Client: The target is the bacterial thiamine biosynthesis protein ThiS: MTIQLNGERYEVSESLTVEALLARLEIDGRRVAVELNELVVKKAAYADTVVRDGDAVEVVNFVGGG

The starting antibody Fv, its heavy (HC) and light (LC) chains each numbered sequentially, is: VH: EVQLQQSGPELVKPGASVKISCKASGYTFRHHAINWVKQSHGKSLEWIGNILPLIDEISYNQKFKGKATLTVDKSSTTAYMELRSLTSEDSAVYYCTRYDVVYPEDVYWGQGTTLTVSS VL: DIVMTQSHKFMSTSVGDRVSITCKASQDGNYKIAWYQQKPGQSPKLLIYSTSNRHTGVPDRFTGSGSGTDFTFTISSVQAEDLAVYYCQQLSYDPLTFGGGTKLEIK

Here is the predicted structure of the unmutated complex.
Amino acid sequence: MTIQLNGERYEVSESLTVEALLARLEIDGRRVAVELNELVVKKAAYADTVVRDGDAVEVVNFVGGG
Amino acid sequence: EVQLQQSGPELVKPGASVKISCKASGYTFRHHAINWVKQSHGKSLEWIGNILPLIDEISYNQKFKGKATLTVDKSSTTAYMELRSLTSEDSAVYYCTRYDVVYPEDVYWGQGTTLTVSS
Amino acid sequence: DIVMTQSHKFMSTSVGDRVSITCKASQDGNYKIAWYQQKPGQSPKLLIYSTSNRHTGVPDRFTGSGSGTDFTFTISSVQAEDLAVYYCQQLSYDPLTFGGGTKLEIK
């Protein structure tokens, strides 16, 4: 499937959770904010929120907040 | 094209406050944290903190808590840093900068703002 | 805080020489390292990201390497225009700390 990841085309073999996407990108989920289709995904929802074909995902690192 | 345009140089007295602006253009402002960096003359770069407009989250380097205050105005796509209780040790060039965790090659720096604190 | 130590504040070299600048983290971790070049009166310019990747348009003579706590930035054949201060920065742990800088001088 194909998604838009920070404005760029990104291909994965199957749908995955936000948590799994961040792990695949080697991104610490505690240090980012995620927007899926223009809606903020709370950190508590990363494991339960599925990214699907054609979705737009923005992953933003705010370096800090411990 | 992505641009970070900072406000002009400041000459201020000890004890005053100053607010430095960083006008962002060429990208979706809410999606990227603005970081602030201090460079004192003859010294290295120090990370001050950042602010993420998407969720209004602010992180400070502990060294700069109480000295710096970070804000954004989303409608004008402008980030601000206020420095209070100025001393000669605050004299430096200050940069705003933008990093991307997914595309770490996408790094942008403002042109810098020179702050001179002089009696 | 992670302290990034560049062991040499100054290095003297000649055009055509190979030079290596080191950057050491104060504790173990999984680091992503950026290397910047800063010329007088300019903002820092990204040369290397994610430890070993050249930024677009950066000449082949600039390379980055390392793992663990030890990182190296190498200029394989120094050119006159490489006179600058070089900084490392770790982008993995708050606060995001810079090395102290290494000024490269051409003799």

Consultant: All structures and binding effects here are computed, not measured.

Client: The first mutant combines HC H32N, HC V102F and LC D94S. HC H32 grazes target V60, HC V102 rests against target L5, N6 and V59, and LC D94 salt-bridges target R31. Does it attach better?

Consultant: No, it is predicted to attach less well, so the starting design remains the template. No reliable pose emerges, and the swaps' effects can't be separated.

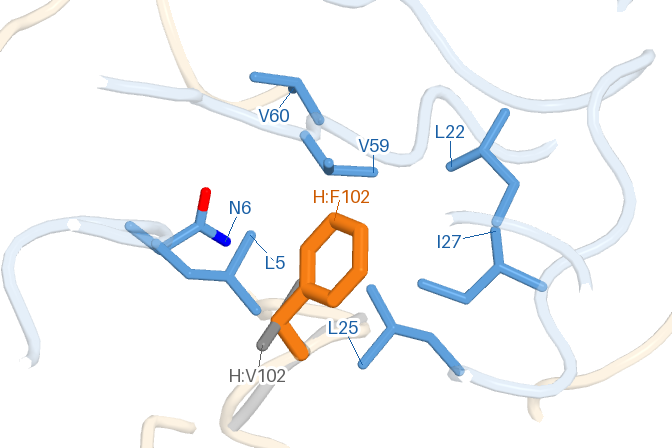
HC V102F laid onto the earlier pose, old side chain gray and new orange, with target residues including L5, N6 and V59 in blue. Only one of the repeated predictions is pictured each time, with dashes for its possible hydrogen bonds; some don't hold up in repeat predictions, and the text doesn't count them.

Client: HC D106, in CDR-H3, has no stable target contact. Should HC D106H be avoided?

Consultant: No, it boosts predicted binding and joins the template. The histidine hydrogen-bonds to target E8, and removing a negative charge near that glutamate probably helps too.

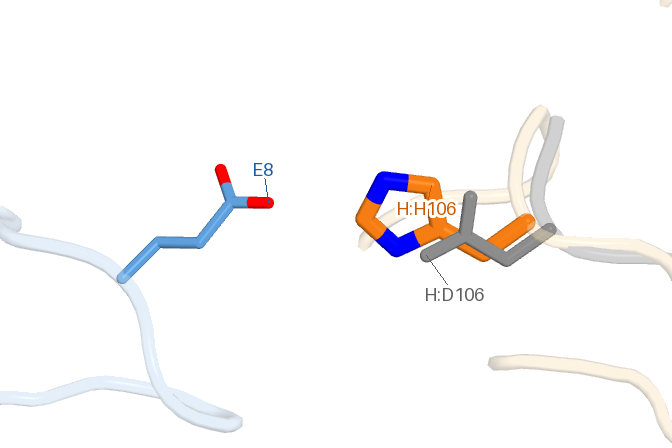
HC D106H with target E8.

Client: LC D94, in CDR-L3, pairs with target R31 and hydrogen-bonds to the target's G64 backbone. Briefly: LC D94S alone and binding?

Consultant: It impairs modelled binding, so the aspartate stays. Serine touches target V63 but makes neither bond, presumably because it is short and uncharged.

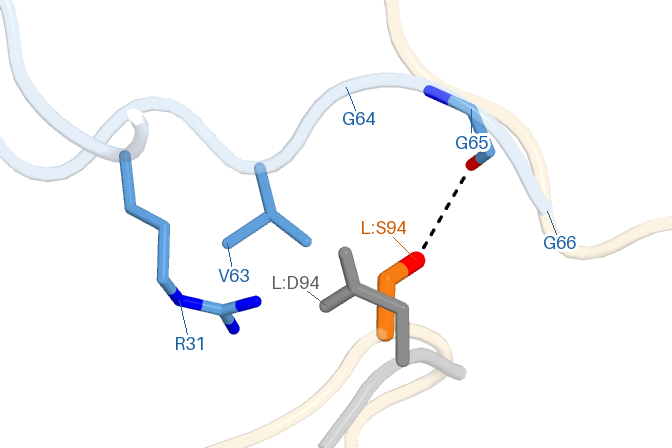
LC D94S with target R31, V63 and G64.

Client: HC E57, in CDR-H2, only brushes target F62. Does the binder attach better after HC E57G?

Consultant: No, it is expected to attach about as before, and the template stands. Glycine also brushes target F62, suggesting the glutamate side chain contributes little.

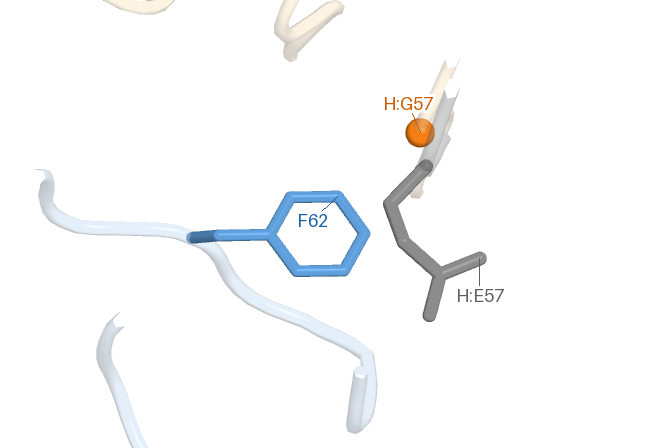
HC E57G with target F62.

Client: Next come HC H32Y, HC Y103F and HC H106R together. The old residues respectively graze target V60, bond to the target's L5 backbone while touching its N6 and E8, and hydrogen-bond to target E8. Should this combination be avoided?

Consultant: No, predicted binding rises, and all three enter the template. HC Y32 skims target N6 and V60. HC F103 loses the backbone bond but keeps the packing. HC R106 salt-bridges target E8 and bonds to the target's N6 backbone. That charge pairing plausibly helps, though no swap can be credited individually.

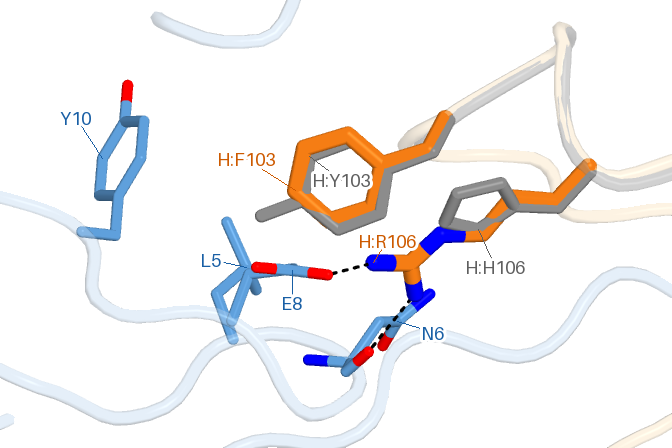
HC Y103F and HC H106R with target L5, N6, E8 and Y10.

Client: HC V101, in CDR-H3, nestles among target I27, V32, V59, V60 and N61. What does HC V101R do to binding?

Consultant: It severely impairs predicted binding and is dropped. There is no dependable pose; a long, charged side chain probably can't fit this largely hydrophobic patch.

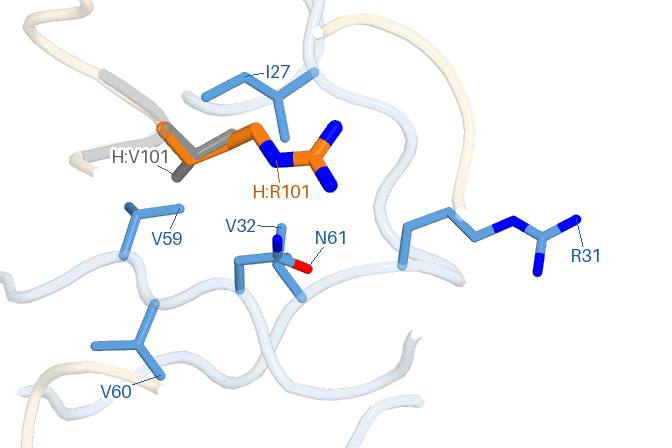
HC V101R with target I27, V32, V59 and N61.

Client: HC F103 lies against target N6 and E8. Does HC F103Q make the binder attach better?

Consultant: No, it is predicted to attach far less well, so phenylalanine stays. No trustworthy pose results. Tyrosine and phenylalanine both pack here, suggesting that a flat ring offers something flexible, polar glutamine lacks.

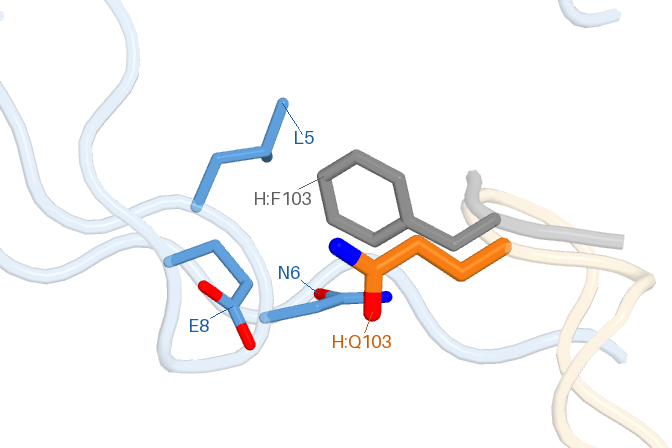
HC F103Q with target L5, N6 and E8.

Client: HC R106 holds the target's E8 side chain and N6 backbone. Should HC R106E be avoided?

Consultant: Yes, computed binding drops sharply, and arginine stays. Both bonds vanish, and the new negative charge sits near target E8. Repulsion is the likely cause, consistent with the earlier gain on replacing aspartate here.

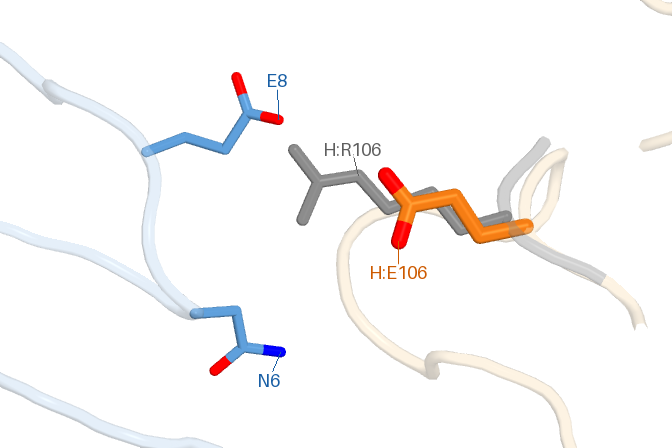
HC R106E with target N6 and E8.

Client: HC L52, in CDR-H2, leans on target V60 and F62. Briefly: HC L52N and binding?

Consultant: It improves predicted binding and becomes the template. Asparagine keeps only the contact with target F62. Elsewhere, HC L54 reaches target A33 and LC D94 reaches target G65, while HC S59 leaves target V63. A less bulky residue may let the loop settle better.

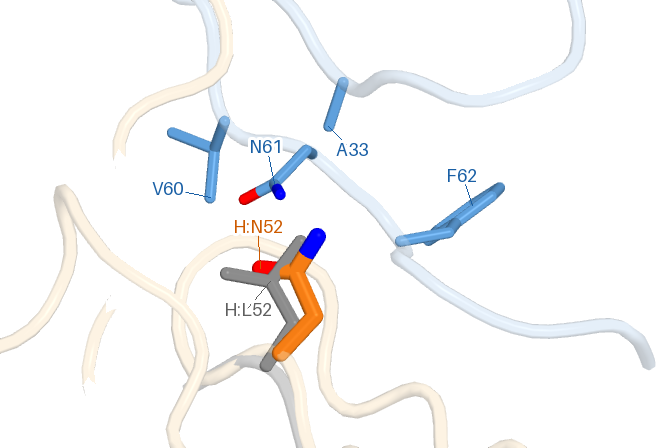
HC L52N with target A33, V60, N61 and F62.

Client: LC S92, in CDR-L3, hydrogen-bonds through its backbone to target R31. Is attachment better after LC S92R?

Consultant: No, the prediction is about as before, so serine stays. The same bond persists, and its reliance on the backbone probably explains why the side chain matters little.

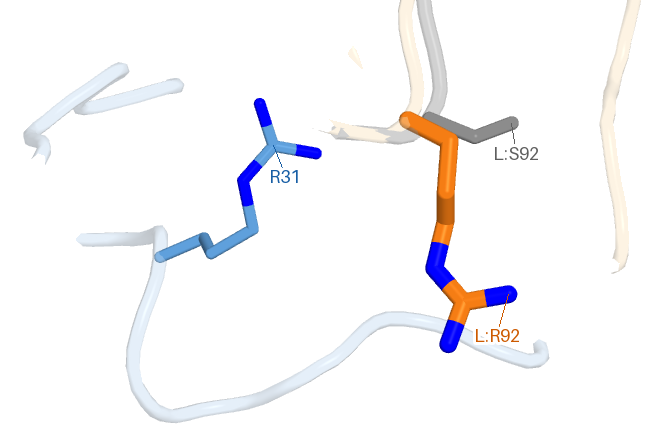
LC S92R with target R31.

Client: HC N52 now rests on target F62. Should HC N52D be avoided?

Consultant: No, it boosts modelled binding and is carried forward. Aspartate only skims target A33, V60 and N61, but its surroundings change. HC N50 trades packing against target F62 for a hydrogen bond to target N61, which HC A33 now touches too, and HC Y99 meets target F62. The benefit seems indirect, as the aspartate forms no salt bridge with the target.

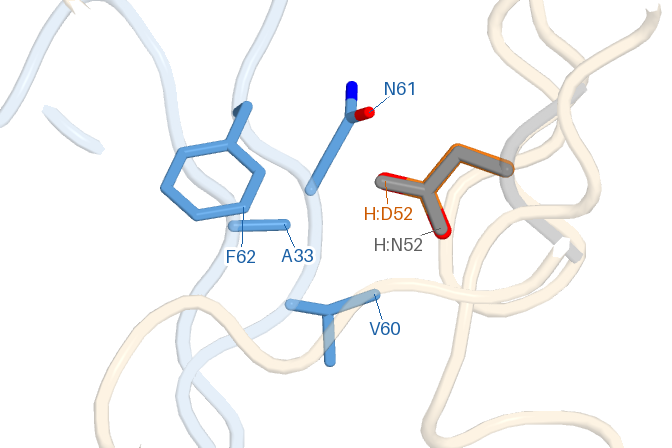
HC N52D with target A33, V60, N61 and F62.

Client: Take HC Y32F, HC L54I and HC I55R together. HC Y32 grazes target N6 and V60, HC L54 touches target A33, E35, V40 and V60, and HC I55 touches target A33 and V40. Their effect on binding?

Consultant: A large predicted loss, so none is kept. HC F32 settles against target N6, but neither CDR-H2 replacement reaches target V40, and HC R55 sits near the likewise positive target K43. The bond from HC N50 to target N61 also goes. Lost packing and repulsion may both contribute, but no swap is isolated.

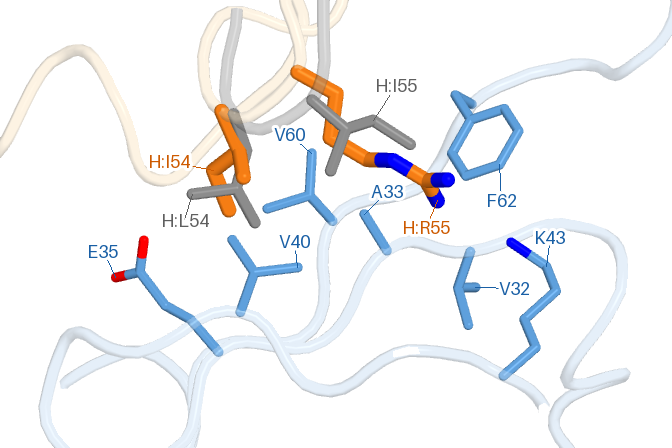
HC L54I and HC I55R with target A33, E35, V40, K43 and V60.

Client: HC D100, in CDR-H3, hydrogen-bonds to target N6. Does the binder attach better with HC D100E?

Consultant: No, it is expected to attach far less well, so aspartate stays. Glutamate keeps that bond, but HC A33 and HC N50 lose target N61, and HC Y99 loses target F62. The extra length probably shifts the fit, despite the identical charge.

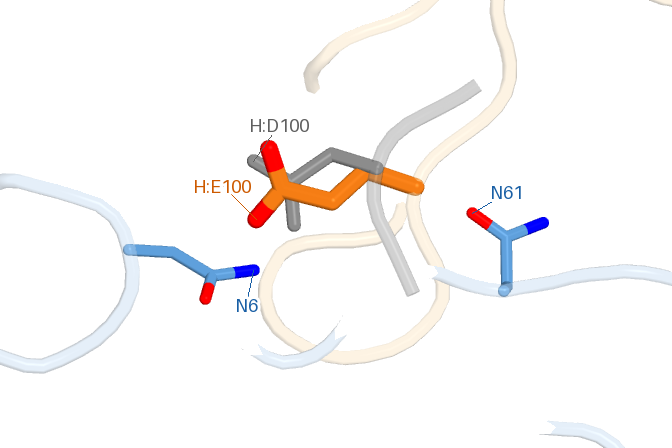
HC D100E with target N6 and N61.

Client: HC N50, in CDR-H2, hydrogen-bonds to target N61. Should HC N50Y be avoided?

Consultant: Yes, predicted binding falls steeply, and the template stands. Tyrosine lies against target F62 and G64, but the hydrogen bond disappears, HC Y99 leaves target F62, and HC V101 leaves target V32. The large ring seems to gain its contacts at other residues' expense.

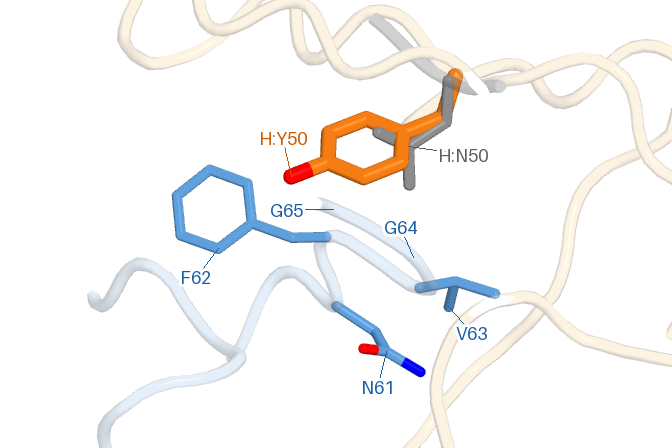
HC N50Y with target N61, F62 and G64.

Client: Consider HC D52L, HC V101E and LC D94E together. HC D52 skims target A33, V60 and N61, HC V101 sits among target I27, V32, V59, N61 and F62, and LC D94 holds target R31, V63 and G64. Briefly, what happens to binding?

Consultant: It is predicted to suffer badly, and all three are dropped. No credible pose emerges. Burying a charge at HC 101 is a plausible cause, echoing the arginine result, but the other swaps may contribute.

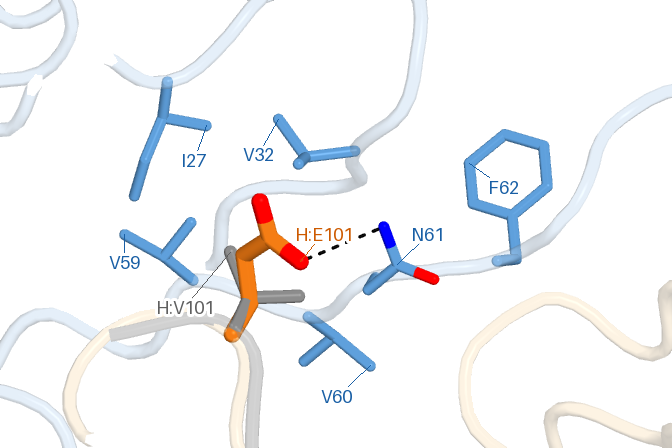
HC V101E with target I27, V32, V59, N61 and F62.

Client: HC Y32, in CDR-H1, lightly touches target N6 and V60. Does HC Y32L make the binder attach better?

Consultant: No, modelled attachment is far weaker, so tyrosine stays. Leucine makes no lasting target contact. Some packing appears elsewhere, but HC A33 and HC N50 lose target N61, and HC I55 loses target V40. The tyrosine's own faint contacts don't explain so large an effect; its ring may support the surrounding loops.

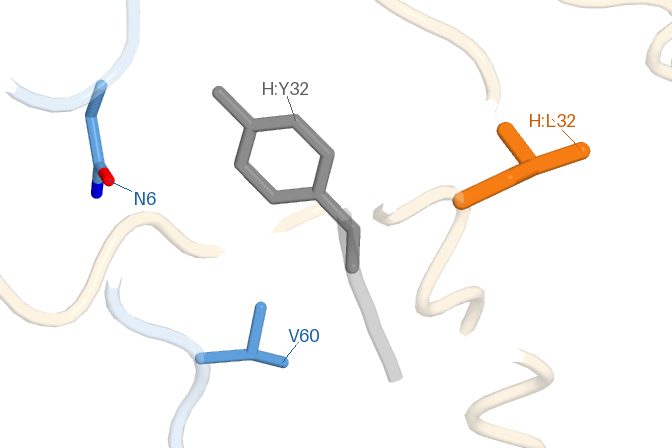
HC Y32L with target N6 and V60.

Client: Which design comes out best overall?

Consultant: The template carrying HC H32Y, HC L52D, HC Y103F and HC D106R. It is predicted to bind far better than the start, with a confidently modelled interface. Its sequence is: VH: EVQLQQSGPELVKPGASVKISCKASGYTFRHYAINWVKQSHGKSLEWIGNIDPLIDEISYNQKFKGKATLTVDKSSTTAYMELRSLTSEDSAVYYCTRYDVVFPERVYWGQGTTLTVSS VL: DIVMTQSHKFMSTSVGDRVSITCKASQDGNYKIAWYQQKPGQSPKLLIYSTSNRHTGVPDRFTGSGSGTDFTFTISSVQAEDLAVYYCQQLSYDPLTFGGGTKLEIK

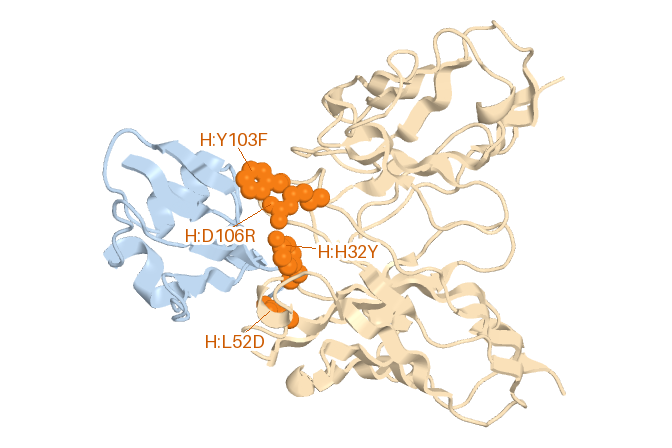
The final complex, target pale blue and binder pale orange, with side chains that differ from the start as orange spheres.

Client: What does this target want from a binder?

Consultant: In CDR-H3, the predictions favor a compact hydrophobic residue at HC 101 against target I27, V32 and V59, with HC V102 packing alongside. They also favor a short aspartate at HC 100 for target N6, an aromatic ring at HC 103, and a hydrogen-bond donor at HC 106 facing target E8, positively charged in the best design. On the light chain, they favor LC D94 opposite target R31.

In CDR-H2, they favor small polar residues, HC N50 and HC D52, near target N61, and retain hydrophobic HC L54 and HC I55 against target A33 and V40. In CDR-H1, they prefer tyrosine to leucine at HC 32, while HC R30 and HC H31, never swapped, engage target E35. HC 57 and LC 92 look tolerant, on one swap each.

They argue against charge at HC 101, an acid at HC 106, extra length at HC 100, a bulky ring at HC 50, losing the ring at HC 103 and, less certainly, a positive charge near target K43.